# Engineering a nanobody against thiamine biosynthesis protein S

The target was thiamine biosynthesis protein S from the alga Chrysochromulina, possibly a single domain of the full protein.

Target sequence: MQKQLKILKINGFKCFFQEPFSVLELTNYMGFNKNVIVVDYNGYILEVTSWPKTFLKHNDCLEILSMAGGG

Starting nanobody sequence: QVQLVESGGGLVQAGGSLRLSCAASGIFSRIKEVAWYRQDPGKQRALVARISSDGSTNYDDSVKGRFTISRDNAKNTVHLQMNSLKPEDTAVYYCNARFPRLLMEYWGQGTQVTVSS

Predicted complex (target, then binder):
């Protein structure tokens, strides 16, 4: 089965992925502390409880925001 | 975005030691796969040492036993301890960070190492 490249934008930077990624898996892979960030998924704030069940799709856009002192 | 800043280069006599550091900053909080490369003018960058996400290391044969790559996760830094330096080790040393699952790669601006005889 041929591998298929998918496009993802993270904070404006284009990335590519082939294997399935949940939002939880992505944030762990990038080394973020989930307790101090907010994820904007395609224009909407994604609640942390949804991260393990939200799988990245071709052309998804993520904005990862750091929560300074609050949440 | 990852920003890599190398430090620790300089001039040293043959047989001496240097410790290179690569500090990462930006929106990514931890470097997963980091390597040191070195380059002579007009040549391709050549791998010196790599540390993978699981902590395993790989060295070019010319530096085995003399160089040690290590990672400090608390400071988000990677080091290259260079012992028993030879004039042949003279080069610009570059830090390289990779995120293979995202097909991302970053390079530092390089630090000069000069080993005099």
């Amino acid at each position: 089965m041929q591998k298929q490249l998918k496009i993802l934008k993270i904070n404006g930077f284009k990335c590519f992925f082939q294997e399935p990624f949940s939002v939880l898996e992505l944030t762990n892979y990038m080394g973020f502390n989930k307790n101090v960030i907010v994820v904007d998924y395609n224009g909407y704030i994604l609640e942390v409880t949804s991260w393990p069940k939200t799988f990245l799709k071709h052309n998804d856009c993520l904005e990862i925001l750091s929560m300074a002192g609050g949440g | 975005q990852v920003q890599l800043v190398e430090s620790g280069g300089g001039l040293v006599q043959a047989g001496g030691s240097l410790r290179l550091s690569c500090a990462a900053s930006g929106i990514f909080s931890r470097i997963k796969e980091v390597a040191w490369y070195r380059q002579d003018p007009g040549k391709q960058r050549a791998l010196v040492a790599r540390i993978s996400s699981d902590g395993s290391t790989n060295y070019d044969d010319s530096v085995k036993g003399r160089f040690t790559i290590s990672r400090d996760n608390a400071k988000n830094t990677v080091h290259l301890q260079m012992n028993s330096l030879k004039p042949e080790d003279t080069a610009v040393y570059y830090c390289n960070a990779r995120f293979p699952r995202l097909l991302m790669e970053y390079w530092g601006q390089g630090t000069q190492v000069t080993v005099s005889s």

The site was a largely hydrophobic surface formed by a strand bearing Phe13, Cys15 and Phe16, a helix bearing Leu26, Tyr29 and Met30, and nearby loops. The nanobody met it mainly through CDR3 and CDR1. Residues are numbered sequentially along each chain, without an antibody numbering scheme.

All structures and effects on binding were computed with a predictive model, and none was measured. Each variant carried one swap and was compared with the parent, meaning the best design up to that point.

## 1. P100A

Binder Pro100, in CDR3, only grazed target Tyr29. The modeled complex suggested that P100A greatly loosened binding, and the swap was dropped. No reliable pose emerged. Because proline's ring restricts the backbone, Pro100 may have mattered more for shaping the loop than for touching the target.

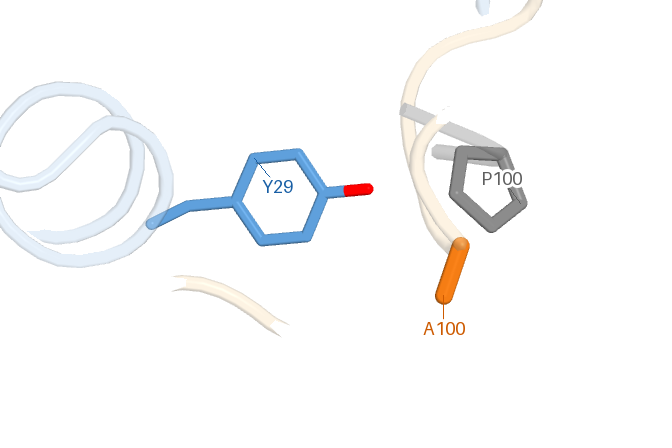
P100A near target Tyr29, with the old side chain in gray, the new one in orange and target residues in blue. In every panel, a dashed line is a polar contact in that particular model; the text follows the consensus of the predictions, so the two can differ.

## 2. I27L

Binder Ile27, in CDR1, rested against target Asn11. Carrying I27L, the binder formed a predicted interaction about as strong as the parent's, so the parent was retained. Leucine made the same contact, which apparently did not depend on where the side chain branched.

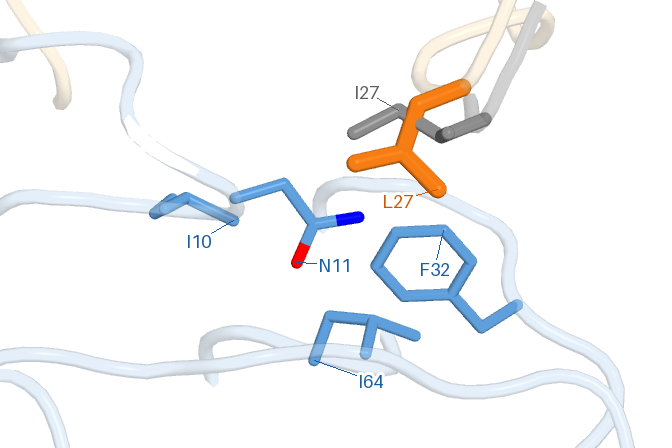
I27L with target Ile10, Asn11, Phe32 and Ile64.

## 3. P100E

P100E put a negative charge where the binder's proline had brushed target Tyr29. It was predicted to make a far poorer binder than the parent and was discarded. The model found no dependable pose. Since neutral alanine had fared similarly, losing proline was a simpler explanation than adding charge.

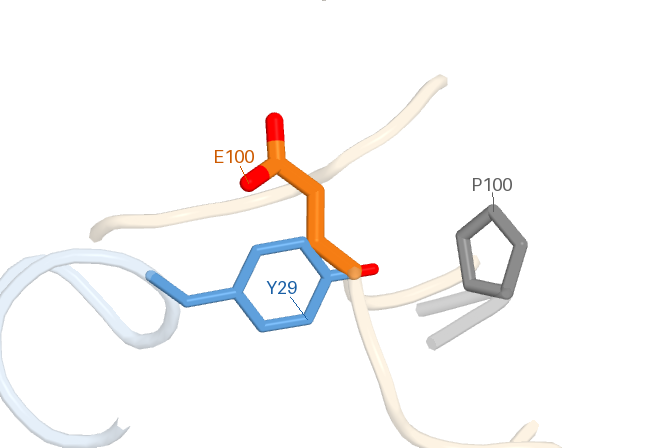
P100E near target Tyr29, with the variant superimposed on the parent's pose.

## 4. F28V

Binder Phe28, in CDR1, lay against target Met30. Compared with the parent, the F28V variant showed essentially no change in predicted affinity and was not adopted. The smaller valine hardly reached Met30, but binder Ile27 now packed against that residue and binder Ser29 formed a backbone hydrogen bond with it. These neighbors may have compensated for the missing ring.

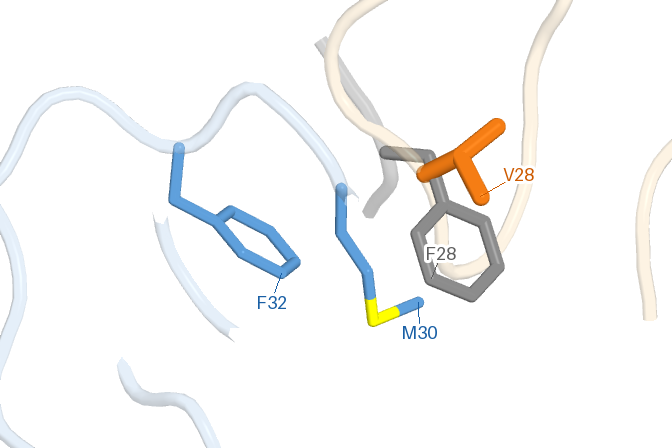
F28V with target Met30 and Phe32.

## 5. P100F

P100F placed an aromatic ring at the binder's glancing contact with target Tyr29. The prediction was a much worse binder, and proline stayed. No credible complex was obtained. Aromatic rings can stack with tyrosine, but any such benefit apparently could not replace proline's backbone restraint.

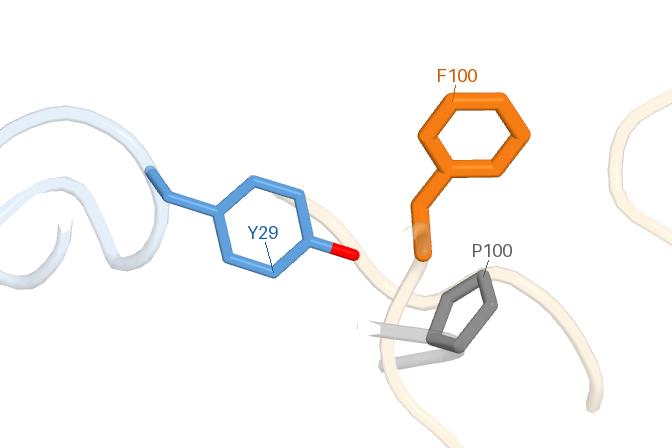
P100F beside target Tyr29.

## 6. P100V

P100V exchanged the binder's proline, at the edge of target Tyr29, for a nonpolar residue of similar size. Modeling suggested that this sharply loosened binding, so it was set aside. The pose was again uncertain, implying that matching proline's size and hydrophobicity was not enough.

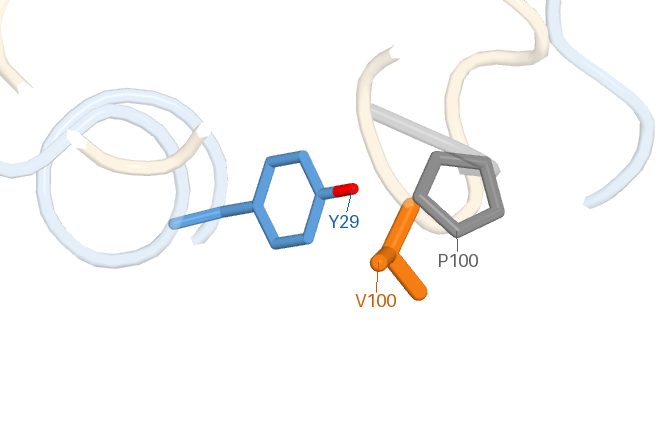
P100V beside target Tyr29.

## 7. L102E

Binder Leu102, in CDR3, nestled among target Cys15, Phe21, Leu26, Tyr29 and Met30, and its backbone hydrogen-bonded to that of target Phe16. With L102E, the computed interaction was far weaker than the parent's, and leucine was kept. The variant could not be placed with confidence. Burying a carboxylate among mostly nonpolar groups strips away its water without supplying a countercharge, which probably accounted for the result.

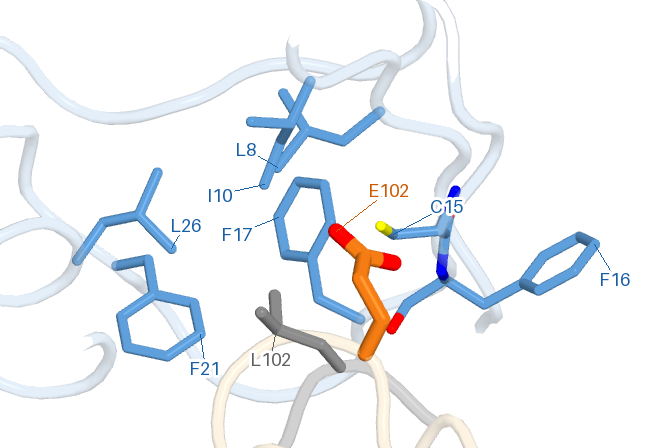
L102E superimposed on the parent's pose, with target Leu8, Ile10, Cys15, Phe16, Phe17, Phe21 and Leu26.

## 8. P100I

P100I introduced a larger, beta-branched side chain where binder Pro100 had skimmed target Tyr29. The variant was predicted to be a much poorer binder and went no further. It had no trustworthy pose. Beta branching limits backbone motion, but presumably not in the way this loop required.

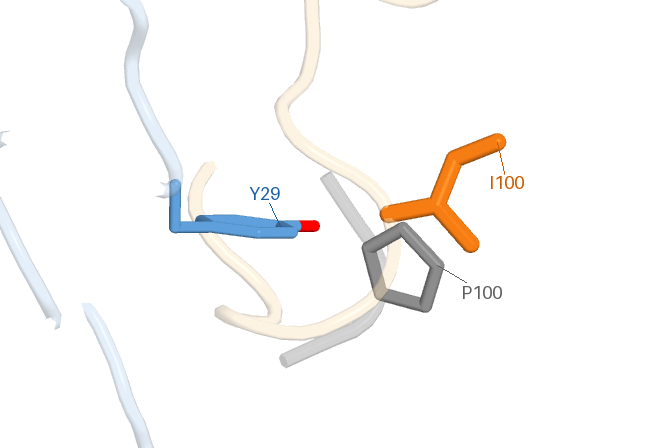
P100I next to target Tyr29.

## 9. R101P

Binder Arg101 lay against target Phe21 and Tyr29. It also hydrogen-bonded to the backbone of target Pro20 and, through its own backbone, to Tyr29. Relative to the parent, R101P brought a large loss of predicted affinity and was rejected.

No convincing pose remained. Proline lacks both arginine's reach and a backbone NH, and it could also have bent the loop. This one swap could not separate those effects.

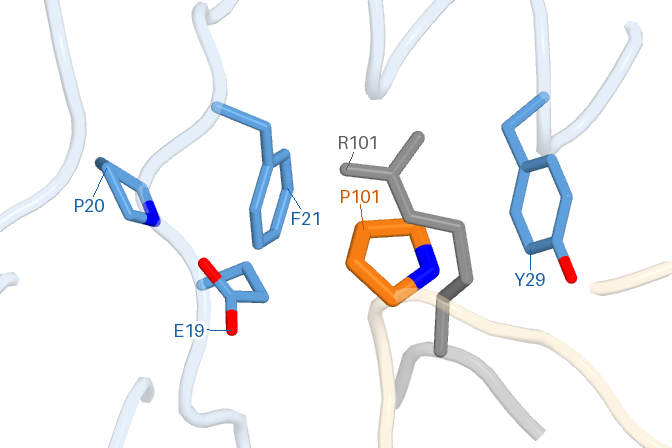
R101P with target Glu19, Pro20, Phe21 and Tyr29.

## 10. P100L

P100L offered a flexible hydrophobic side chain in place of the binder proline that lightly touched target Tyr29. The computed result was a far worse binder, leaving the parent unchanged. Once more, the model settled on no reliable arrangement. Small, charged, aromatic and aliphatic replacements had all behaved alike, pointing to a need for proline's backbone geometry.

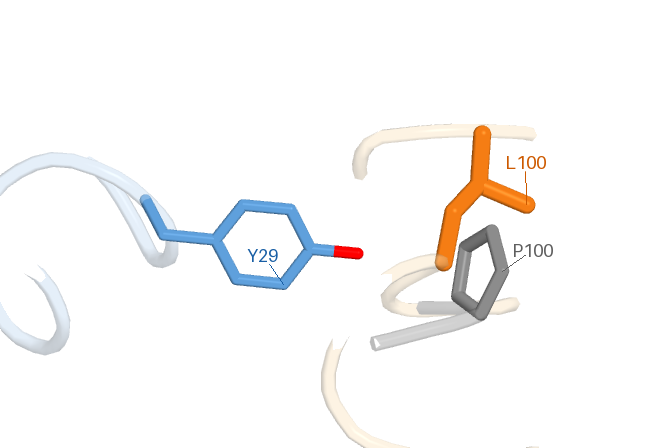
P100L next to target Tyr29.

## 11. L102P

L102P altered both the binder side chain lodged in the target's hydrophobic pocket and the backbone paired with target Phe16. The model suggested that it loosened binding greatly, and it was not carried forward. There was no dependable pose to inspect. Proline cannot donate a backbone hydrogen bond and has a short reach, so it may have disrupted both pairing and packing.

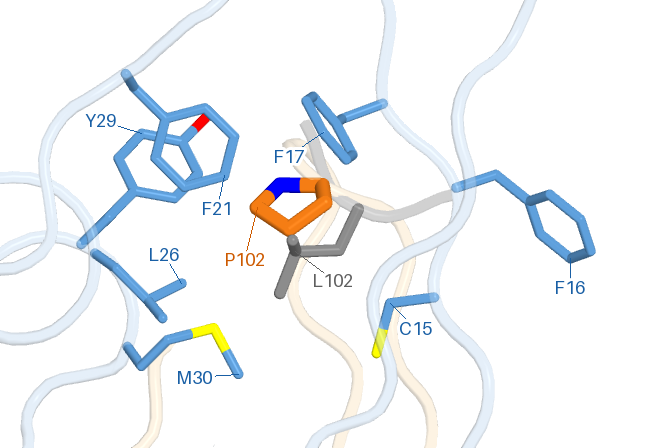
L102P among target Cys15, Phe16, Phe17, Phe21, Leu26, Tyr29 and Met30.

## 12. L102I

L102I moved the branch point of the binder side chain that sat among target Cys15, Phe21, Leu26, Tyr29 and Met30. Carrying this swap, the binder formed a stronger predicted interaction than the parent did, and the variant became the new parent.

Ile102 gave up contact with Tyr29 but kept the other packing partners and the backbone hydrogen bond with target Phe16. The whole pose also shifted. Binder Ile27 left target Asn11, packed against Phe32 and Ile37, and formed a backbone hydrogen bond with Asn33. Binder Gln1 lost touch with target Phe13, and binder Arg101 lost its bond to target Pro20.

Unlike glutamate or proline, isoleucine preserved both hydrophobic bulk and a backbone NH. Its different shape may have let the nanobody settle with CDR1 in a better position.

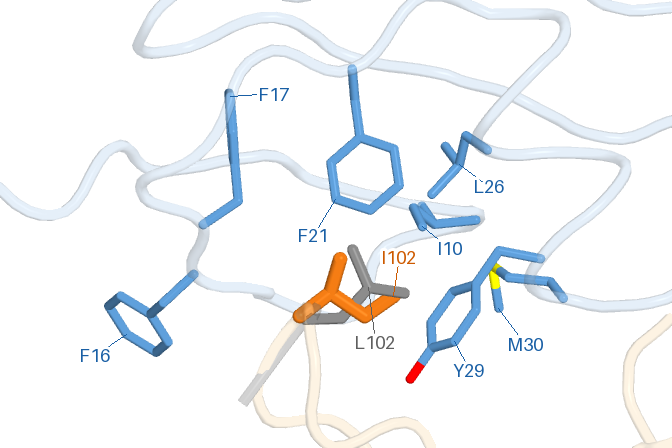
L102I among target Ile10, Phe16, Phe17, Phe21, Leu26, Tyr29 and Met30.

## 13. F28G

In the new parent, binder Phe28 packed against target Met30 and Phe32. The F28G variant was predicted to be a poorer binder, so phenylalanine remained.

Glycine scarcely touched either residue. Binder Ile27 lost its links to target Asn33 and Ile37, and binder Ser29 lost its backbone pairing with target Gly31. New contacts formed from binder Arg30 to target Gly31, Lys32 to the target Tyr29 backbone, and Leu103 to target Leu5, but apparently did not compensate. Removing the side chain and freeing the backbone probably unsettled CDR1.

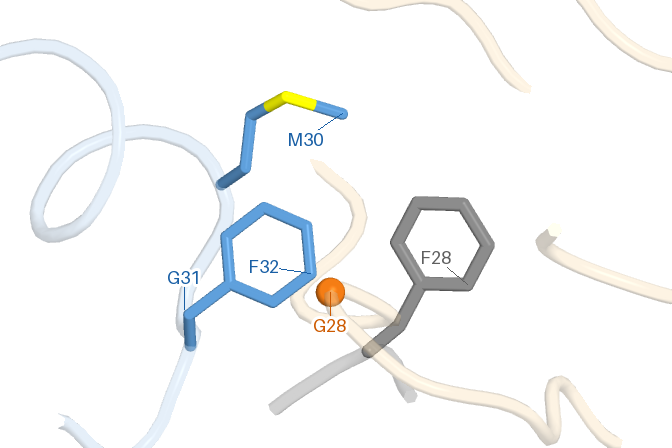
F28G with target Met30, Gly31 and Phe32, the parent being superimposed on the variant's pose.

## 14. F28M

F28M replaced the binder's ring against target Met30 and Phe32 with a flexible nonpolar chain. In comparison with the parent, the variant showed a loss of predicted affinity and was passed over.

Methionine retained Phe32, which binder Val2 now also touched, but lost Met30. A flat, rigid ring may have suited this surface better. Valine had been tolerated here, but before the pose shifted, so the position's requirements may have changed with its surroundings.

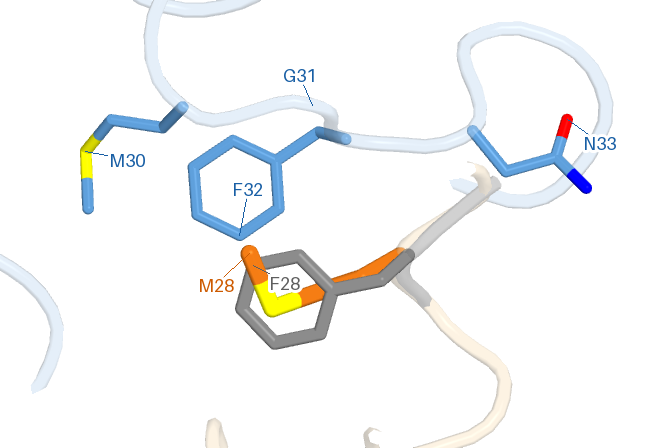
F28M with target Met30, Gly31, Phe32 and Asn33.

## 15. S29M

Binder Ser29 hydrogen-bonded to the backbone of target Gly31 through both its hydroxyl and its own backbone, and it lay against target Asn33. S29M gave a much worse binder by prediction, and serine was retained.

Methionine made only faint contact with target Met30 and Phe32, and the bonds to Gly31 disappeared. Binder Ile27 again lost target Asn33 and Ile37. In CDR3, Met104 traded target Phe13 for Met30, while Leu103 picked up target Leu5. A small hydroxyl-bearing residue can fit close to an exposed backbone, whereas the longer, nonpolar methionine probably displaced the loop.

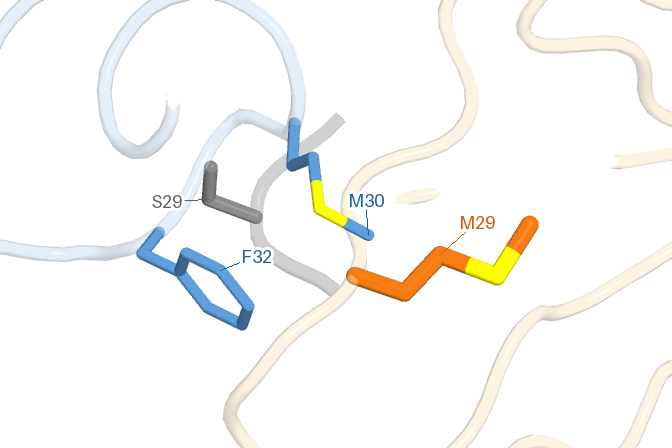
S29M with target Met30 and Phe32, the parent being superimposed on the variant's pose.

## 16. L103S

Binder Leu103, in CDR3, rested on target Phe16. The modeled complex suggested that L103S tightened binding relative to the parent, and the swap was kept. Serine still touched Phe16, so the contacts did not explain the gain. One possibility was that a small polar residue better suited a position partly exposed to water.

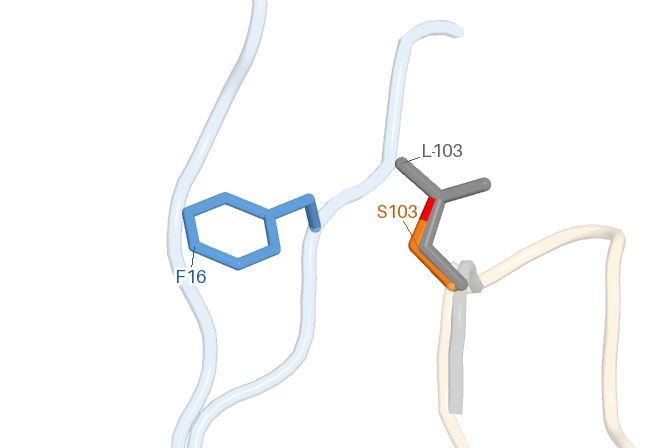
L103S against target Phe16.

## The resulting design

The best design overall combined L102I + L103S. It was predicted to bind far better than the starting nanobody, although confidence in its modeled interface was only moderate.

Final nanobody sequence: QVQLVESGGGLVQAGGSLRLSCAASGIFSRIKEVAWYRQDPGKQRALVARISSDGSTNYDDSVKGRFTISRDNAKNTVHLQMNSLKPEDTAVYYCNARFPRISMEYWGQGTQVTVSS

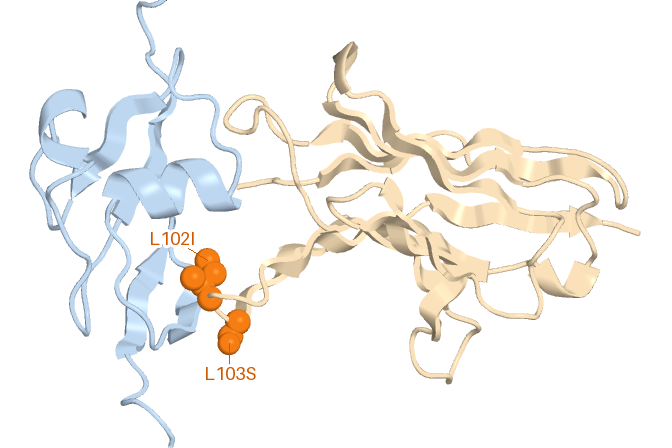
The final complex, with the target in pale blue, the binder in pale orange and the side chains changed from the start as orange spheres.

## What the target wants from a binder

The predictions favored a hydrophobic anchor on a well-shaped CDR3. Binder position 102 did best as isoleucine, packed among target Cys15, Phe21, Leu26 and Met30 with its backbone bonded to Phe16. Pro100 appeared to set the loop's shape, Arg101 lay across target Phe21 and Tyr29, and serine was preferred to leucine at 103. Binder Phe99, Met104 and Tyr106, none of them varied, extended the packing to Tyr29 and Met30 on the target's helix and Ile10, Phe13 and Cys15 on its strands.

In CDR1, the models favored nonpolar packing alongside backbone hydrogen bonds. Binder Ile27 met target Phe32, Ile37 and Ile64 and paired with Asn33, while binder Phe28 rested on Phe32. The small, polar Ser29 and the backbone of Arg30 bonded to target Gly31.

The swaps to avoid, by these predictions, were any of the tested replacements for Pro100, proline at 101 or 102, glutamate at 102, methionine at 29 and, in the shifted pose, glycine or methionine at 28.